The target is the mycothiol-dependent maleylpyruvate isomerase metal-binding domain-containing protein from Actinomycetes.

Target sequence: MTQTFVDAAGLAQIDRDRSAVIAEAEGRAALQVLEKLGDDDWERPTDCVEWDVRTLVSHLVAQCEDNISLRTMLRREIAGRRRHRSKGPIDAHMAAQVEDHTGASGPGLVAEFAELWPRAVQARRSRPGLMRRANLDIGMPSAPRVSVGHLLDTIYNRDLWMHRIDLARATGQTITIGDHDGQIVERAIRDLA

Starting minibinder sequence: MIKAFLALLKKFDSDNPYEAFMVRKILLFFAQLFLNSLKESKERGDDDDDDDREEFKELIKQMKRFLKRNFPEDSNFYQQALDILEEIEQMLK

Predicted complex (target, then binder):
Amino acid sequence: MTQTFVDAAGLAQIDRDRSAVIAEAEGRAALQVLEKLGDDDWERPTDCVEWDVRTLVSHLVAQCEDNISLRTMLRREIAGRRRHRSKGPIDAHMAAQVEDHTGASGPGLVAEFAELWPRAVQARRSRPGLMRRANLDIGMPSAPRVSVGHLLDTIYNRDLWMHRIDLARATGQTITIGDHDGQIVERAIRDLA
Amino acid sequence: MIKAFLALLKKFDSDNPYEAFMVRKILLFFAQLFLNSLKESKERGDDDDDDDREEFKELIKQMKRFLKRNFPEDSNFYQQALDILEEIEQMLK
Repeated sequence: MTQTFVDAAGLAQIDRDRSAVIAEAEGRAALQVLEKLGDDDWERPTDCVEWDVRTLVSHLVAQCEDNISLRTMLRREIAGRRRHRSKGPIDAHMAAQVEDHTGASGPGLVAEFAELWPRAVQARRSRPGLMRRANLDIGMPSAPRVSVGHLLDTIYNRDLWMHRIDLARATGQTITIGDHDGQIVERAIRDLA
Repeated sequence: MIKAFLALLKKFDSDNPYEAFMVRKILLFFAQLFLNSLKESKERGDDDDDDDREEFKELIKQMKRFLKRNFPEDSNFYQQALDILEEIEQMLK
């Protein structure tokens, strides 16, 4: 067993440069899973019960686009509130994300993710400190208020990590574990505590 | 991290779908991590880690309790997670 990451009470907000290193590692791991997807995989259901594999990958691409362009993120927030009133805000936003990629091919989405993920990581890293101090409600009773900095530096890395597992499970791939996985997991446990 | 995860498993009782989604992934991470660790030990022929074996058995017991308490037994997630945990148990015998 590696050294535990359970010193969570003493964990400061992760440094944005360290977060980018973790994000790059997670992006490489996710791309390995994405590059193994074959023609028979795209319509398989995932643990995200409303999404098949293609739709889940649409969400990953759209999340990159949101990170890169604040205008796109805001447009989808508004579209979600207008078109998906019955959903909570996060689910409504994600519905708008996947609608923007209706009809996209699986291989096309993988190519877009490969191009966009590094740009998304850089965009998140570049957001100014004043923006990062704003607070959000992300719908977690255990973590009722988080900063934009926490969203950019912790939550987006966690989101890709969780969906890499979803993709691997949906398609019968082995869940690969590297050193960066533990850094993501320890912070997820802290947020749930 | 293992100690914090055990505490989480014993106390987790959230109706929130996002929190449940996260805990599922964390559980799968630990299950796969333990399976990998046991397979690696077996390849080396290392059979003198009785203390580690007992710690793994206790963690597996708690993970099974969590699964039973929080998921229908006929759910795809429950069955897939249980399959991994039972493989680990067979390797611990």

All structures and binding outcomes described here are computational predictions, not measurements.

The first design makes two mutations in the binder, Phe5→Leu and Glu19→Leu. Phe5, in helix 1, only grazes target Ile189, while Glu19, in helix 2, lies against target Met140 and Leu192 and hydrogen-bonds to the side chain and backbone of Ser142. Versus the starting sequence, which is the incumbent, the pair is predicted to bind far worse and is dropped. No reliable bound arrangement emerges. Leucine cannot make the glutamate's hydrogen bonds, a plausible cause, although the two mutations are not separated.

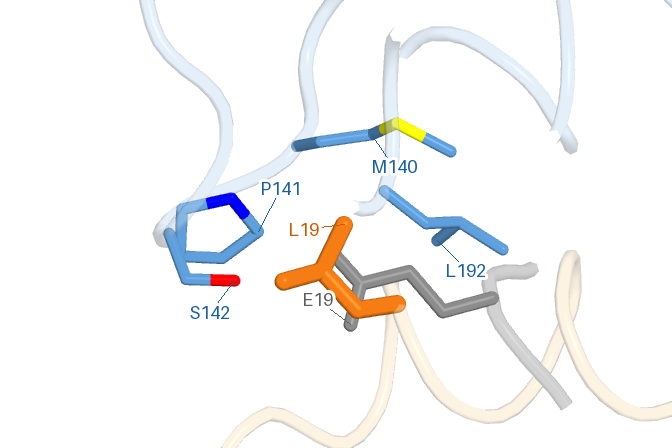
Glu19→Leu beside target Met140, Pro141, Ser142 and Leu192, with the old side chain in gray, the new one in orange and target residues in blue. Dashes in these pictures mark polar contacts in a single prediction; some don't hold up in repeat predictions, and the text doesn't count them.

The next design alters helix 4 with Asn76→Asp and Phe77→Leu. Both original residues brush target Arg169. In this model, the mutations appear to leave the binder much worse at binding the target, and the incumbent stays. The variant cannot be placed with confidence. An aspartate near an arginine might seem attractive, and the faint original contacts do not explain so large a loss.

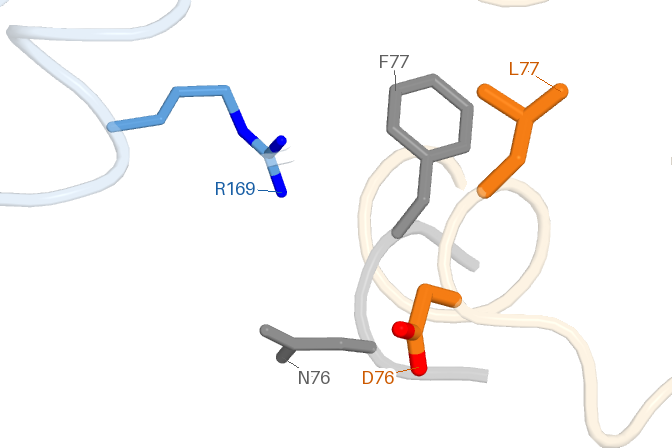
Asn76→Asp and Phe77→Leu near target Arg169, with the variant laid onto the incumbent's pose.

Met22→Leu and Phe29→Tyr change two helix 2 residues. Met22 sits among target Met140, Arg158, Met162, Ala188 and Leu192, and Phe29 among target Trp161, Ile177, Asp181 and Val185. Under these mutations, the interface is expected to become neither appreciably stronger nor weaker, so neither is kept. Leu22 retains every partner but Met140, and Tyr29 meets the same residues as phenylalanine. Similar size and shape probably preserve most of the packing.

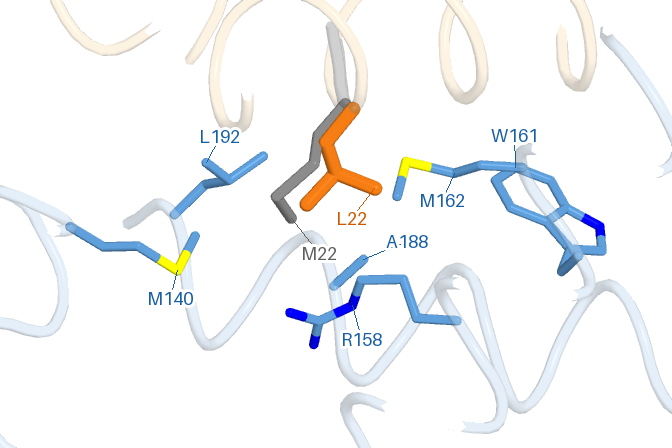
Met22→Leu among target Met140, Arg158, Trp161, Met162, Ala188 and Leu192.

Met22→Tyr, made alone, replaces the same methionine between target Met140, Met162, Ala188 and their neighbors. The prediction is that this leaves the binder holding the target less tightly, and the incumbent stands. Tyr22 gains a hydrogen bond to target Arg158 but loses Met140 and Ala188. Nearby, binder Asn16 and Glu19 give up contacts with the target's Met140–Ser142 loop, while binder Tyr18 picks up Ser142, Ala143 and Pro144. The rigid ring seems too bulky to fit without rearranging its surroundings.

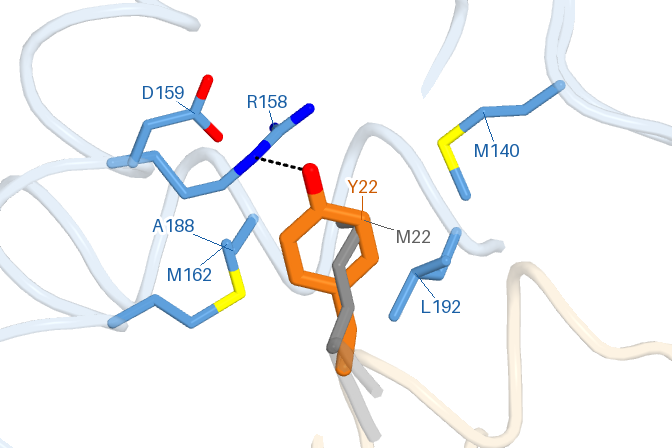
Met22→Tyr among target Met140, Arg158, Asp159, Met162, Ala188 and Leu192.

Another design combines Phe21→Tyr with Gln79→Lys. Phe21, in helix 2, rests on target Cys48, Met162, His163 and Asp166, whereas Gln79, in helix 4, has no lasting contact with the target. The binder with both mutations roughly matches the incumbent in predicted binding and does not replace it. The new hydroxyl hydrogen-bonds to target His163 and Asp166, Lys79 finds no steady partner, and binder Glu19 loses touch with target Met140. These contacts do not clearly explain why the added bonds bring no net gain.

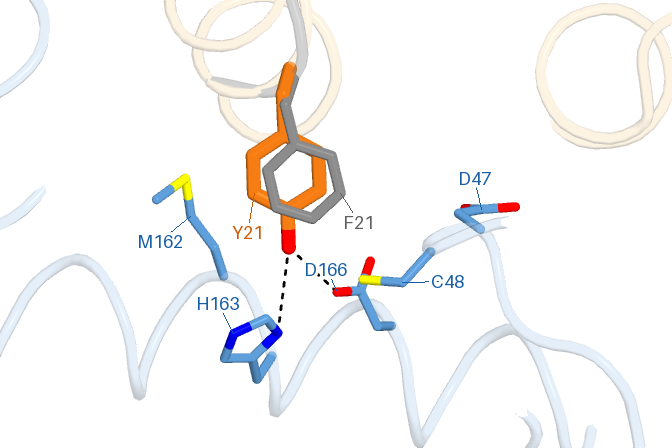
Phe21→Tyr beside target Asp47, Cys48, Met162, His163 and Asp166.

Ile26→Tyr and Phe30→Leu lie a turn apart on helix 2. Ile26 touches target Ala188 and Ile189, and Phe30 covers target Val185 and Ile189. Versus the incumbent, this design binds far worse in the computation and is discarded. It yields no dependable complex. Tyrosine may crowd the target helix while leucine covers less of its nonpolar surface, but either mutation could dominate.

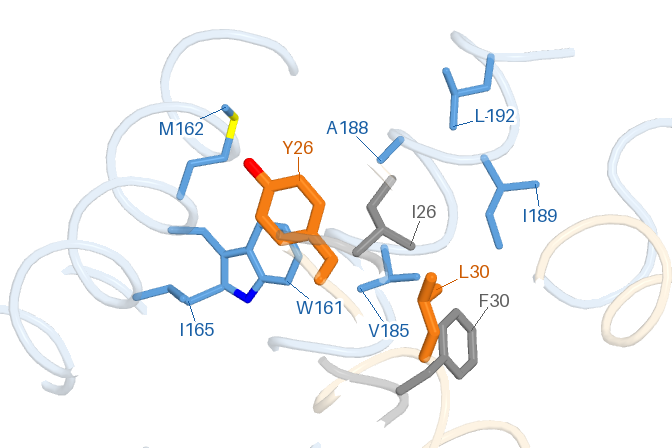
Ile26→Tyr and Phe30→Leu with target residues including Trp161, Val185, Ala188 and Ile189.

Gln32→Ala shortens a helix 2 side chain that leans on target Ile177. In this model, the mutation appears to leave the binder worse at binding, and it is not kept. Ala32 scarcely reaches Ile177, and the distant binder Glu19 loses its contact with target Met140 and its hydrogen bonds to Ser142. Position 32 probably needs more reach than a methyl group offers, perhaps to keep the whole helix seated.

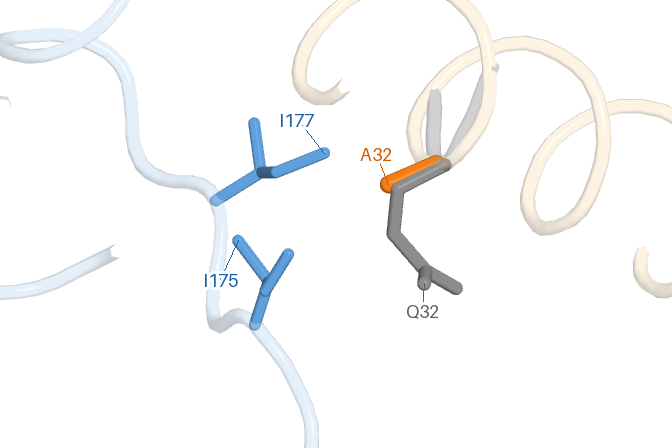
Gln32→Ala next to target Ile175 and Ile177.

Tyr18→Trp changes a residue near the start of helix 2 that lies against target Met140 and Met162 and hydrogen-bonds to Arg158. Under this mutation, the modelled interface becomes weaker, so tyrosine stays. Trp18 leaves those partners for target Ile90 and Met94. The larger ring, lacking a hydroxyl, apparently cannot reproduce tyrosine's fit, and its new contacts seem a poor substitute.

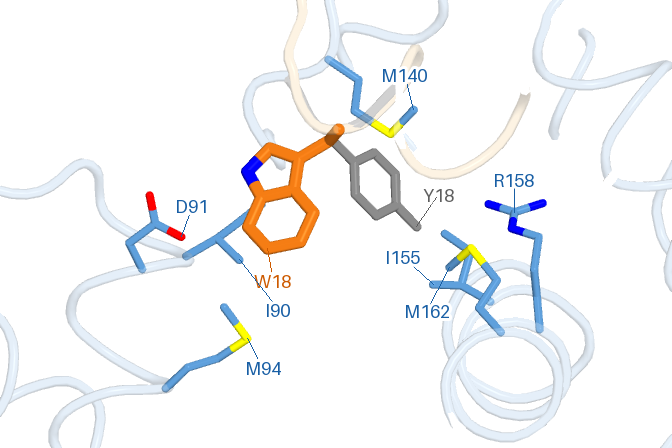
Tyr18→Trp with target residues including Ile90, Met94, Met140, Arg158 and Met162.

Phe29→Leu and Phe30→Tyr alter adjacent rings on helix 2. Phe29 occupies the target patch around Trp161 and Ile177, and Phe30 rests on target Val185 and Ile189. The pair probably leaves the binder attached far less tightly, according to the prediction, and is dropped. There is no trustworthy pose to inspect. Since tyrosine was tolerated at position 29 alongside Leu22, that site may need a ring; alternatively, a hydroxyl at position 30 may be costly against nonpolar partners.

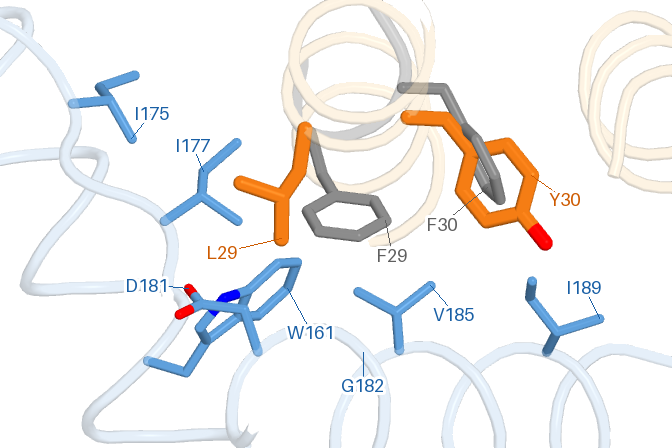
Phe29→Leu and Phe30→Tyr with target residues including Trp161, Ile177, Val185 and Ile189.

Glu19→Val replaces the glutamate that bonds to target Ser142 and touches Met140 and Leu192. The binder with this mutation is predicted to underperform the incumbent, which remains the starting sequence. Val19 keeps only the contact with Leu192. Together with the earlier design containing Leu19, this suggests that a nonpolar side chain cannot replace the polar link to the target loop.

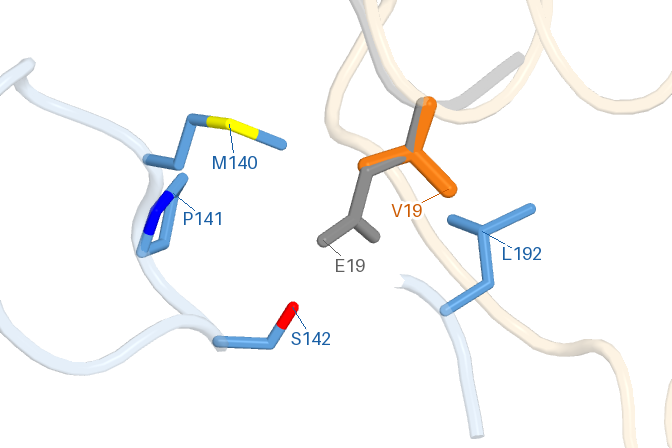
Glu19→Val beside target Met140, Pro141, Ser142 and Leu192.

Phe21→Tyr now comes alone, at the ring that meets target Cys48, Met162, His163 and Asp166. Versus the incumbent, it is predicted to bind better, and this design becomes the new incumbent. Tyr21 keeps most of the ring's packing and hydrogen-bonds to His163 and Asp166. Binder Tyr18 also gains a hydrogen bond to target Asp159, and binder Lys25 a salt bridge to target Asp47. The hydroxyl likely satisfies polar groups already bordering the ring. By comparison, Gln79→Lys seems to have masked this benefit earlier, though no direct contact shows how.

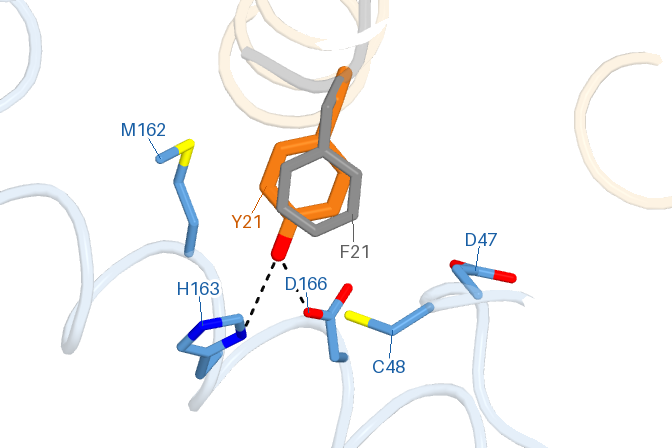
Phe21→Tyr among target Asp47, Cys48, Met162, His163 and Asp166.

With Tyr21 in place, the next design adds Tyr18→Arg and Gln32→Leu. Tyr18 lies on target Met140 and Met162 and bonds to Arg158 and Asp159, while Gln32 touches target Ile177. In this model, the pair appears to make the binder worse at binding, and the incumbent holds. Arg18 turns to target Ile90 and forms a salt bridge with Asp91, and Leu32 contacts target Ile175 and Ile177. As with tryptophan, abandoning the tyrosine's partners is a likely cost, though this design cannot apportion the loss.

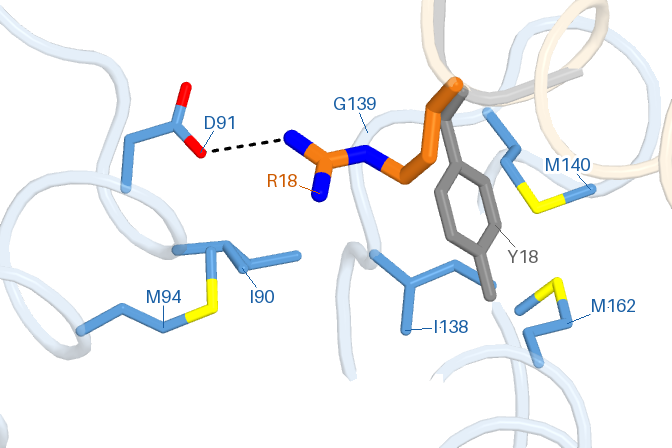
Tyr18→Arg with target residues including Ile90, Asp91, Met140 and Met162.

Gln32→Leu is then paired with Asn76→Ser. In the incumbent, Gln32 rests on target Ile177 and Asn76 has no persistent target contact. The binder with these mutations outbinds the incumbent in the prediction, and both are carried forward with Tyr21. Leu32 settles on target Ile175, and Ser76 hydrogen-bonds to target Arg169, which now lies against binder Phe77 instead of Leu28. The salt bridge from binder Lys25 to target Asp47 is lost. A better nonpolar match at position 32 and the new bond at position 76 may both help, but neither is tested alone.

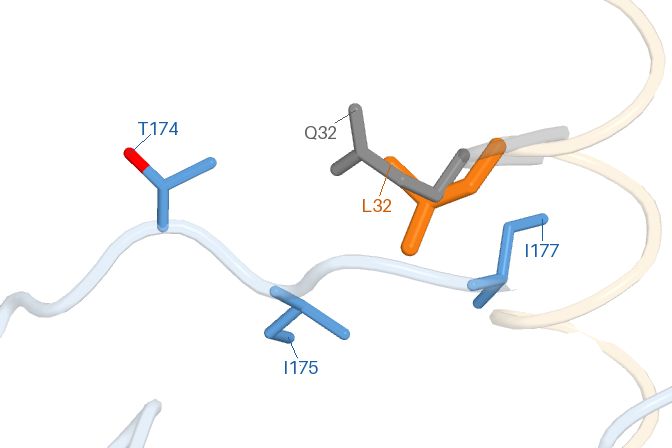
Gln32→Leu beside target Thr174, Ile175 and Ile177.

Phe12→Arg and Tyr18→Arg introduce two positive charges. Phe12, in a binder loop, has no steady target partner, and Tyr18 still engages target Met140, Arg158, Asp159 and Met162. Under these mutations, the interface is expected to become much weaker, so both are dropped. Arg12 bonds to the backbone of target Leu192, and Arg18 touches target Ile90 and Met140 and again pairs with Asp91. The tyrosine's hydrogen bonds disappear, as does that between binder Ser76 and target Arg169. The new polar contacts apparently fail to repay those lost.

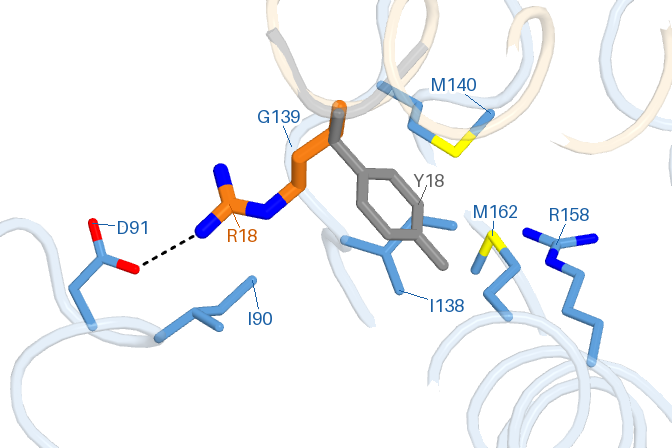
Tyr18→Arg with target residues including Ile90, Asp91, Met140, Arg158 and Met162.

Met1→Lys changes the binder's amino-terminal residue, which lies across target Val185, Glu186 and Ile189. By prediction, the mutation leaves the binder gripping the target far less tightly, and methionine is retained. Lys1 only skims target Gly182, Glu186 and Ile189, forming no salt bridge. Farther away, binder Tyr18 loses its bond to target Asp159, and binder Val23 its contact with target Leu192. Despite the nearby glutamate, this surface seems to prefer nonpolar cover to a complementary charge.

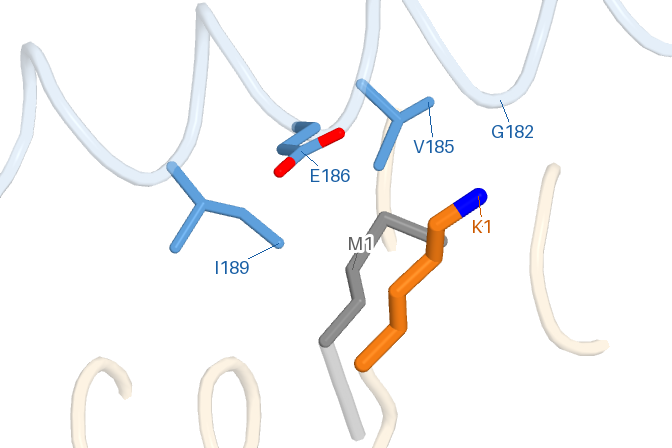
Met1→Lys beside target Gly182, Val185, Glu186 and Ile189.

The best design overall carries Phe21→Tyr, Gln32→Leu and Asn76→Ser. It is predicted to bind far better than the starting sequence, with a confidently modelled interface.

Final sequence: MIKAFLALLKKFDSDNPYEAYMVRKILLFFALLFLNSLKESKERGDDDDDDDREEFKELIKQMKRFLKRNFPEDSSFYQQALDILEEIEQMLK

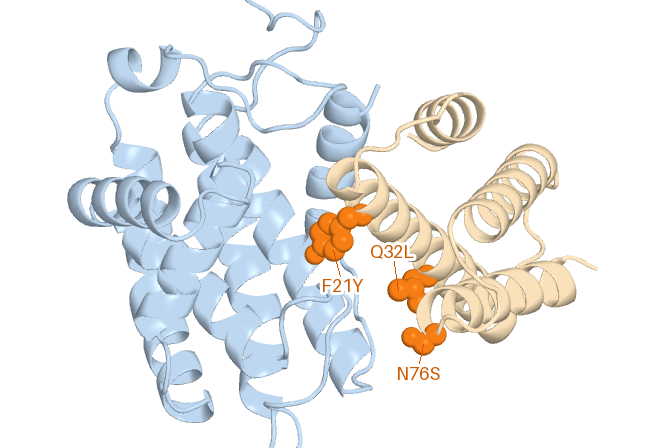
The final complex, with the target in pale blue, the binder in pale orange and the side chains of binder Tyr21, Leu32 and Ser76 as orange spheres.

The predictions favor a binder whose helix 2 lays closely fitted nonpolar side chains on target Trp161, Met162, Val185, Ala188, Ile189 and Leu192. That means methionine or perhaps leucine at binder position 22, isoleucine at 26, an aromatic ring at 29 and phenylalanine at 30, with Met1 extending the cover. Around this core they favor specific hydrogen bonds: Tyr18 to target Arg158 and Asp159, Glu19 to target Ser142, and Tyr21 to target His163 and Asp166. Leu32 against target Ile175 and Ser76 bonded to target Arg169 are favored as a pair.

They disfavor tyrosine at binder position 22, tryptophan or arginine at 18, nonpolar replacements at 19, alanine at 32 and lysine at 1. The combinations Tyr26 with Leu30, Leu29 with Tyr30, and Asp76 with Leu77 also fare badly. On this target, a new polar contact is most likely to improve predicted binding when the side chain making it preserves the packing already there.